Mutating a nanobody against ribosomal protein uL29

The target is the bacterial large ribosomal subunit protein uL29: MKMIEIRERTDEELRTLESQLQEDLYRMRVQKATNQLENTATLKTLKRDLARVKTIQAAREKGVEESRKATR

The starting nanobody, numbered sequentially along its chain rather than by an antibody scheme, is: QVQLVESGGGLVQAGGSLRLSCAASGFTSSIGLLAWYRQAPGKEREWVAAIAATIGITRYADSVKGRFTISRDNAKNTVYLQMNSLKPEDTAVYYCNVLAYDSSGDLRSYWGQGTQVTVSA

Co-folded model of the target and the binder:
């Protein structure tokens, strides 16, 4: 996922996306532990995107990047 | 081809209700986030509500909390916005937005054409 798509999201959208990605990662970790995971590239993609979401959230908390509310 | 088609807009008196629908088709990979945005004349497009595609967690802009409800039909790629206690300030074109992975594994943003909601005093 490109950072620009994540940077355009409101703080509330980022929280919602974070929750979805965390759940998706949990499900894939269970699939891996039970030998049901066929595509490990998807796991890497989800980890990358969650890290990007958290990076933007942290930057907004520190004031390095402007928070986005109900606009744009 | 990805298509998002909004419906359910119209003219309603203040205090009334409308239910918007967004039918999503053509997605070949998982959806991450579904949202509603709106744009009033002369204003920037603003976020209204979002729902996490699988877990169903919902969030709302402060201006619509307690009045609007976003939901998703688990059997369909359809997202709804139930709008209650409508105010003239809610007058806008409402847009459906989907964040979904494309075939390359990149998260992409997709938009519908919009549906007009007009709330008369």
């Amino acid at each position: 996922m490109k950072m620009i798509e994540i940077r355009e999201r409101t703080d509330e959208e980022l929280r919602t996306l974070e929750s979805q990605l965390q759940e998706d990662l949990y499900r894939m970790r269970v699939q891996k532990a039970t030998n049901q995971l066929e595509n490990t590239a998807t796991l890497k993609t989800l980890k990358r995107d969650l890290a990007r979401v958290k990076t933007i959230q942290a930057a907004r908390e520190k004031g390095v990047e402007e928070s986005r509310k109900a606009t744009r | 081809q990805v298509q998002l088609v909004e419906s359910g807009g119209g003219l309603v008196q203040a205090g009334g209700s409308l239910r918007l629908s967004c039918a999503a088709s053509g997605f070949t990979s998982s959806i991450g986030l579904l949202a509603w945005y709106r744009q009033a004349p002369g204003k920037e497009r603003e976020w209204v509500a979002a729902i996490a595609a699988t877990i169903g967690i919902t969030r709302y802009a402060d201006s619509v909390k307690g009045r609007f409800t976003i939901s998703r039909d688990n059997a369909k790629n359809t997202v709804y916005l139930q709008m209650n206690s409508l105010k003239p300030e809610d007058t806008a074109v409402y847009y459906c937005n989907v964040l979904a992975y494309d075939s390359s594994g990149d998260l992409r943003s997709y938009w519908g054409q919009g549906t007009q909601v007009t709330v008369s005093a």

All structures and binding effects described here are computed, and none has been measured.

Mutant 1. L107H changes Leu107 in the nanobody's CDR3, which rests against the target's N-terminal Met1. The predicted effect is negative, so the starting design remains the baseline. No reliable bound structure emerges for the mutant. Histidine is more polar than leucine and may be a poorer partner for the hydrophobic methionine.

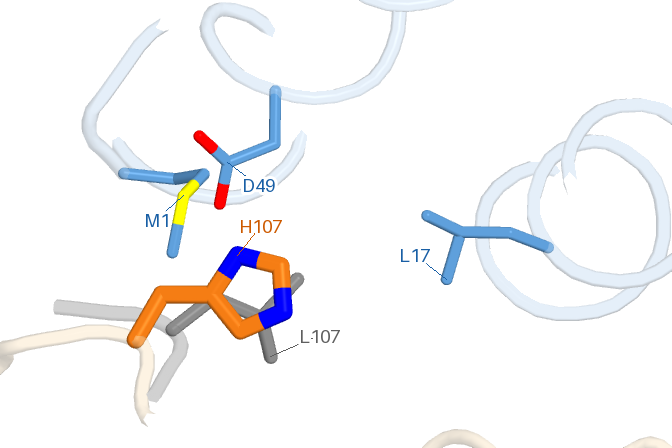
L107H is overlaid on the baseline pose near target Met1, Leu17 and Asp49, with the old side chain gray, the new one orange and target residues blue. Each close-up shows one of several predicted models, with close polar atoms joined by dashes; a bond that most other predictions lack is treated as absent in the text.

Mutant 2. Ser109, also in CDR3, hydrogen bonds to Arg9 in a target loop, and S109N replaces its hydroxyl with an amide. Predicted binding is weaker, and the serine stays. The mutant's position on the target is uncertain. Asparagine can also accept hydrogen bonds, but its extra length may put the acceptor in the wrong place for Arg9.

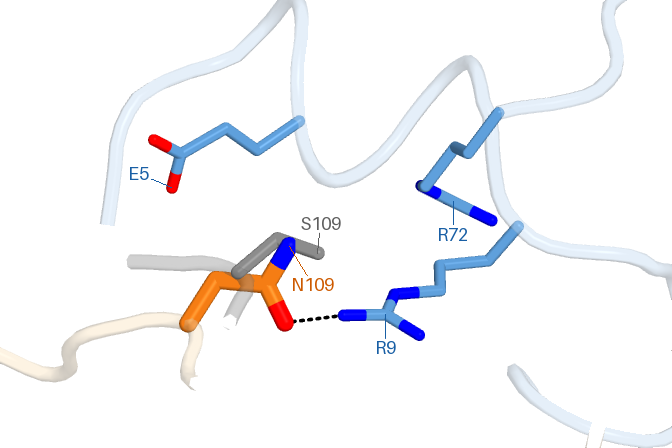
S109N is shown with target Glu5, Arg9 and Arg72.

Mutant 3. I57V shortens a CDR2 residue that grazes target Thr16 and Ser19, while D106P replaces a CDR3 aspartate that just reaches target Met1. Predicted binding is about the same, and neither mutation is kept. Val57 still brushes Thr16, and Pro106 lightly touches target Met1, Thr45 and Asp49. The nanobody's Leu33 and Leu99 gain packing on target Leu17 and Met1, respectively, while its Tyr101 loses packing on Thr45 and a hydrogen bond to Asp49. These gains and losses may offset each other.

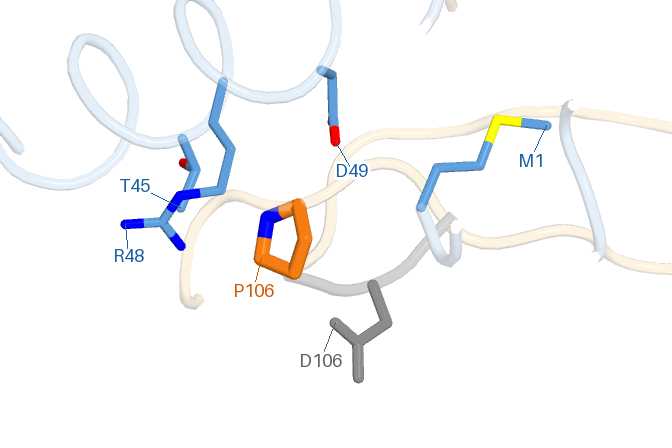
D106P is shown with target Met1, Thr45, Arg48 and Asp49.

Mutant 4. A52G and R59L both fall in CDR2. Ala52 lies against target Gln20. Arg59 packs against target Glu12 and Arg15, forms a salt bridge with Glu12 and hydrogen bonds to Thr16. The pair is predicted to weaken binding greatly and is discarded. No dependable complex is obtained. Leucine cannot make arginine's polar interactions, and glycine removes a methyl group while loosening the backbone, so either mutation could be responsible.

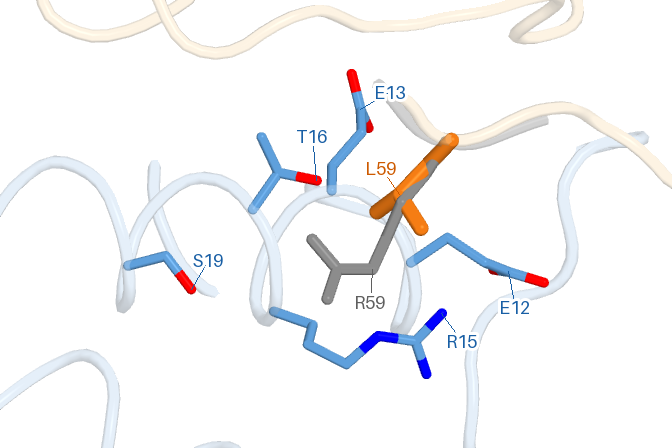
R59L is shown with target Glu12, Glu13, Arg15, Thr16 and Ser19.

Mutant 5. R59Y alone puts an aromatic ring in place of the CDR2 arginine that engages target Glu12, Arg15 and Thr16. The predicted effect is strongly negative, and Arg59 stays. The mutant has no well-defined binding mode. Tyrosine offers a hydroxyl and a broad packing surface but no positive charge, which suggests that the salt bridge to Glu12 matters.

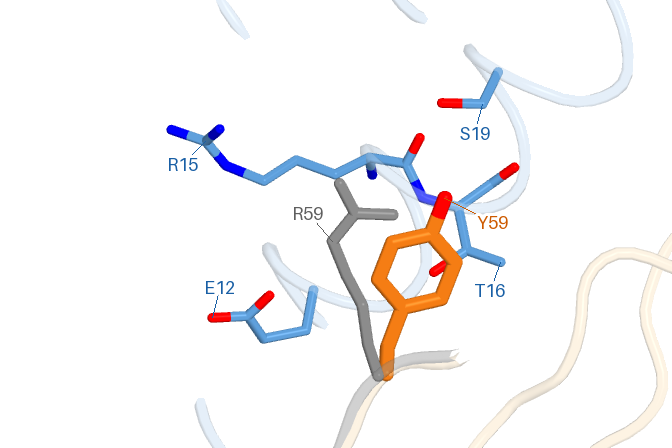
R59Y is overlaid on the baseline pose beside target Glu12, Arg15, Thr16 and Ser19.

Mutant 6. S29G alters a CDR1 serine with no consistent target contact. It comes with T54E in CDR2, where Thr54 hydrogen bonds to target Gln20 through both backbone and side chain. Predicted binding is stronger, and this mutant becomes the baseline. Gly29 remains out of contact. Glu54 keeps the backbone bond, but its side chain packs against Gln20 instead of bonding to it, and the nanobody's Arg59 now sits near the like-charged target Arg15. These contacts do not explain the gain, and neither mutation can be credited alone.

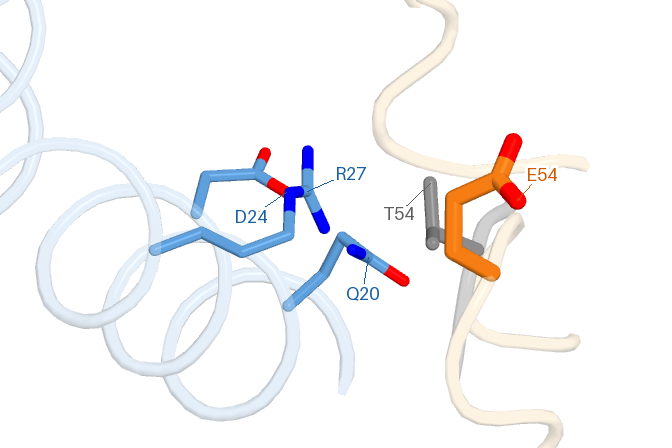
T54E is shown with target Gln20, Asp24 and Arg27.

Mutant 7. R59W substitutes tryptophan for the CDR2 arginine, which pairs with target Glu12 and bonds to Thr16 but also lies close to the positive Arg15. The mutation is predicted to weaken binding sharply and is dropped. It yields no trustworthy bound structure. Leucine, tyrosine and tryptophan all lack arginine's charge, so the attraction to Glu12 probably outweighs any repulsion from Arg15.

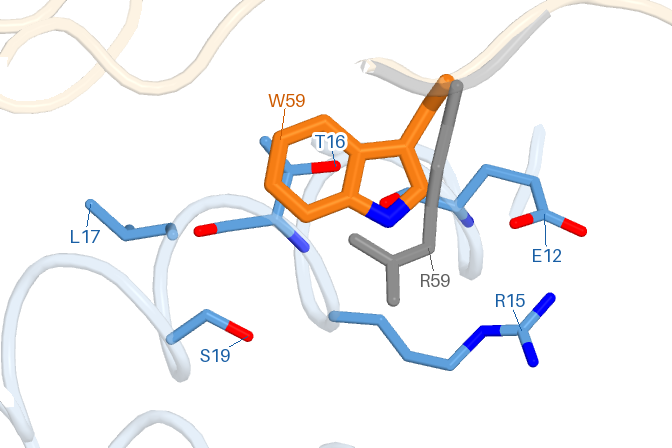
R59W is overlaid on the baseline pose among target Glu12, Arg15, Thr16, Leu17 and Ser19.

Mutant 8. In CDR1, I31K exchanges an isoleucine that has no lasting target contact for lysine. The predicted effect is positive, and Lys31 joins the baseline. The lysine makes no lasting contact either, so the interface offers no direct explanation. A charged side chain may simply suit this position better than a hydrophobic one, or it may influence the loop's shape.

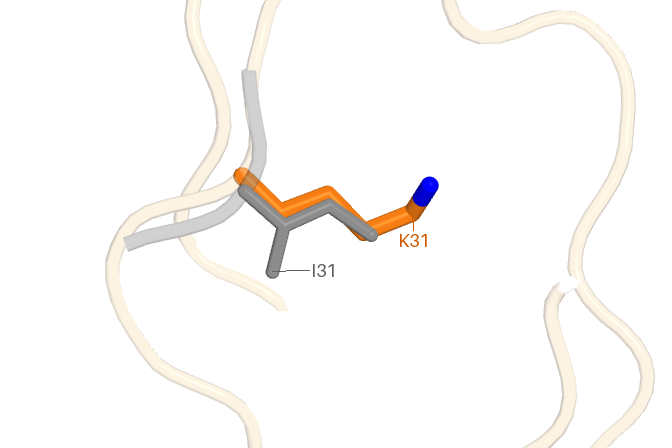
I31K is shown alone, with no target residue close enough to be drawn.

Mutant 9. Leu99 in CDR3 nestles against target Arg9 and Leu17, and L99F enlarges it while keeping it hydrophobic. Predicted binding is weaker, so the leucine is retained. Phe99 still meets Leu17 but packs against target Glu5 instead of Arg9. The nanobody's Leu33 also loses contact with Leu17, and its Tyr101 with target Thr45. The rigid ring seems to fit only by disturbing the packing around it.

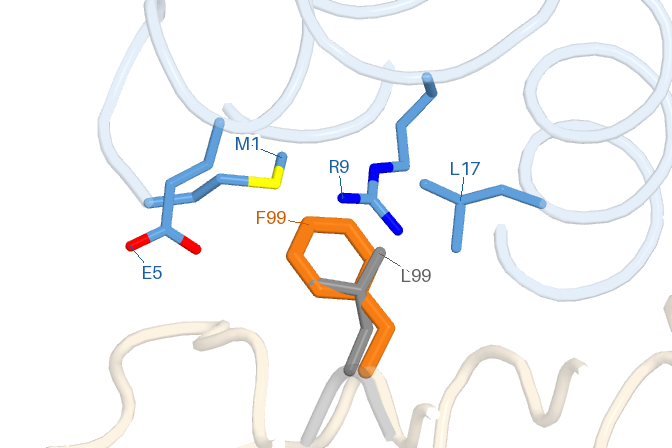
L99F is shown with target Met1, Glu5, Arg9 and Leu17.

Mutant 10. N97W places a large aromatic group in CDR3 where Asn97 hydrogen bonds to target Arg9. This is predicted to weaken binding, and the baseline is unchanged. Trp97 packs against Arg9 without bonding to it, and the nanobody's Ser109 switches its hydrogen bond from Arg9 to target Glu5. Framework Tyr37 loses packing on target Glu13, though Arg59 gains some on Thr16. As with S109N, the result suggests that Arg9 prefers compact, well-placed hydrogen-bond acceptors.

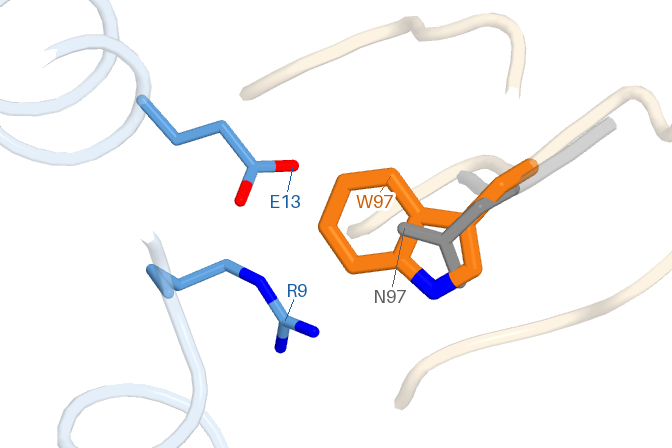
N97W is shown with target Arg9 and Glu13.

Mutant 11. A50Y introduces tyrosine at a CDR2 alanine that only skims target Glu13. Predicted binding is far weaker, and Ala50 stays. The mutant cannot be placed on the target with confidence. A light contact need not mean spare room: the alanine probably lies too close to the target helix for a ring to fit.

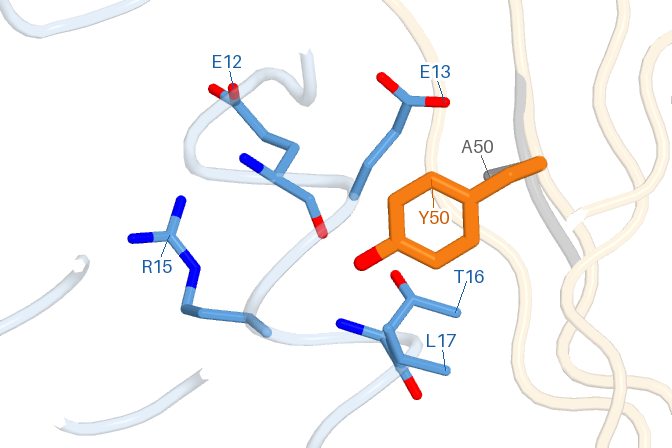
A50Y is overlaid on the baseline pose near target Glu12, Glu13, Arg15, Thr16 and Leu17.

Mutant 12. L33K and L99K turn two leucines into lysines. Leu33 in CDR1 lies against target Glu13, Thr16 and Leu17, and Leu99 in CDR3 against Arg9 and Leu17. The predicted effect is strongly negative, and both leucines are kept. No convincing complex forms in the model. Although Glu13 is nearby, burying charge beside Leu17 is likely costly, and Lys99 could also repel Arg9. The share of each mutation is unknown.

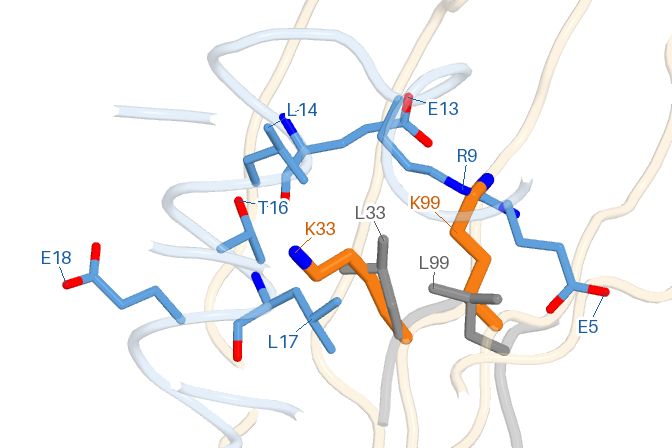
L33K and L99K are overlaid on the baseline pose, with target residues including Arg9, Glu13, Thr16 and Leu17.

Mutant 13. G32R adds a long, positive side chain to CDR1, where Gly32 makes only glancing contact with target Leu17 and Gln20. The mutation is predicted to strengthen binding and is carried forward. Arg32 packs along target Gln20 and Asp24 and forms a salt bridge with Asp24. In CDR3, Gly105 also regains a backbone hydrogen bond to target Arg48 seen in the starting design. The likely benefit is that arginine reaches a previously unused acidic residue, with its stem adding contact along the helix.

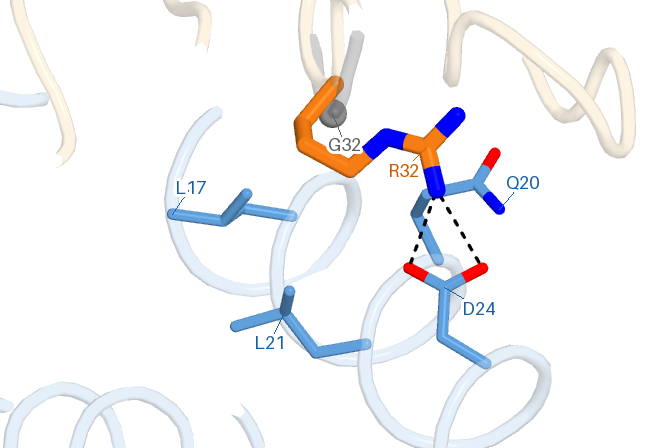
G32R is shown with target Leu17, Gln20, Leu21 and Asp24.

Mutant 14. L33S shrinks the CDR1 leucine that covers target Glu13, Thr16 and Leu17. Alongside it, Y101H replaces the CDR3 tyrosine that packs against target Thr45 and Asp49 and hydrogen bonds to Asp49. Predicted binding is much weaker, and neither is adopted. The bound arrangement is unresolved. Serine would strip hydrophobic cover from Leu17, and histidine may fall short of Asp49. The mutations are not separated, though both mutants that make position 33 polar fare very poorly.

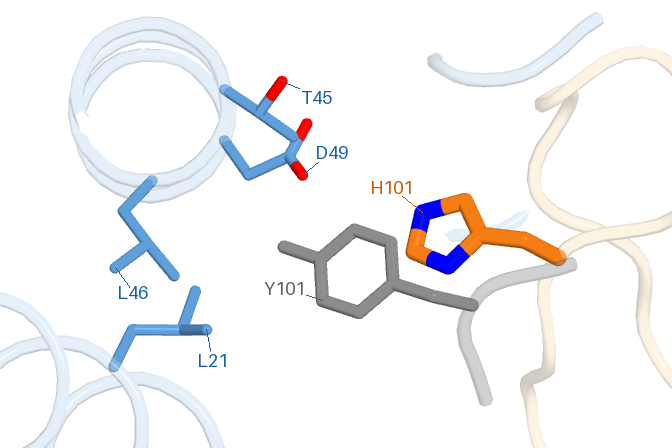
Y101H is overlaid on the baseline pose beside target Leu21, Thr45, Leu46 and Asp49.

Mutant 15. R108T removes a positive charge from CDR3, at an arginine with no persistent target contact. Predicted binding is essentially unchanged, so the baseline keeps Arg108. Thr108 brushes target Glu5, and the backbone bond from the nanobody's Gly105 to target Arg48 disappears. Neither that bond nor this side chain appears to be decisive.

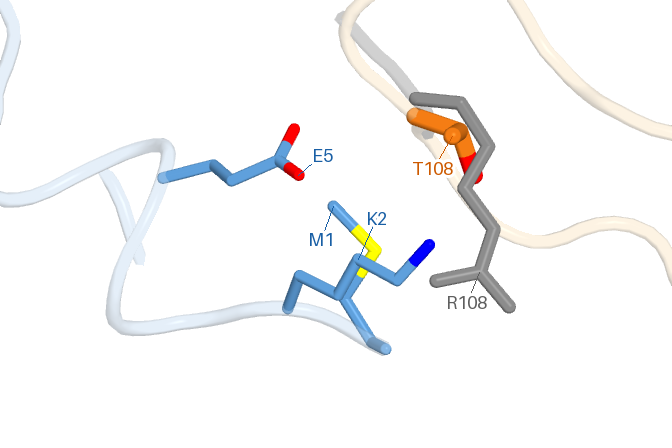
R108T is shown with target Met1, Lys2 and Glu5.

Mutant 16. R32F replaces the CDR1 arginine that packs on target Gln20 and pairs with Asp24. A53S adds a hydroxyl to a CDR2 alanine whose backbone bonds to Gln20. Together they are predicted to weaken binding severely, and both are rejected. No reliable binding mode is found. Phenylalanine cannot form the salt bridge, but earlier baselines are modelled in a complex with only glycine there. Crowding by the ring, or a disturbance from Ser53, may therefore contribute too.

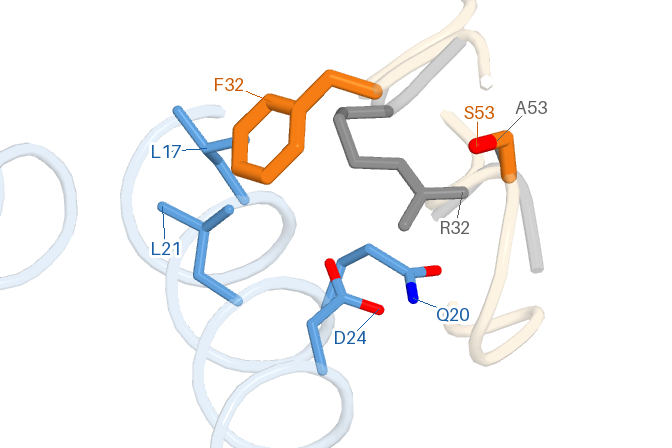
R32F and A53S are overlaid on the baseline pose near target Leu17, Gln20, Leu21 and Asp24.

The best design is mutant 13, which carries S29G, I31K, G32R and T54E. Its predicted binding is far stronger than that of the starting design, and its interface is modelled with moderate confidence.

Its sequence is: QVQLVESGGGLVQAGGSLRLSCAASGFTGSKRLLAWYRQAPGKEREWVAAIAAEIGITRYADSVKGRFTISRDNAKNTVYLQMNSLKPEDTAVYYCNVLAYDSSGDLRSYWGQGTQVTVSA

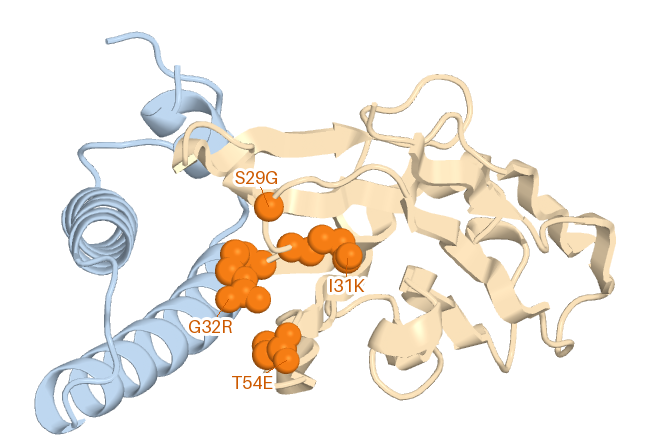
The final complex shows the target in pale blue, the nanobody in pale orange and the side chains that differ from the start as orange spheres.

Against uL29, the predictions favor a binder that follows the helix from Glu12 to Asp24 with an arginine at each end: Arg59 for target Glu12 and Arg32 for target Asp24. Between them, they favor leucines at nanobody positions 33 and 99 to cover target Leu17, and a small residue at position 50. Framework Tyr37 and Trp47 meet target Glu13, while CDR2 residues 52 to 55 surround target Gln20, bonding to it through their backbone.

In CDR3, the compact polar Asn97 and Ser109 suit target Arg9, Tyr101 reaches target Thr45 and Asp49, and leucine is preferred to histidine at position 107. Asp106 forms a salt bridge with target Lys2 in the final model, though its value is not tested alone. Lys31 is favored, as are Gly29 and Glu54 together, for reasons the contacts leave open.

The predictions argue against replacing either of those arginines with an uncharged side chain, putting polar or charged groups over target Leu17, and forcing aromatic rings into nanobody positions 50, 97 or 99.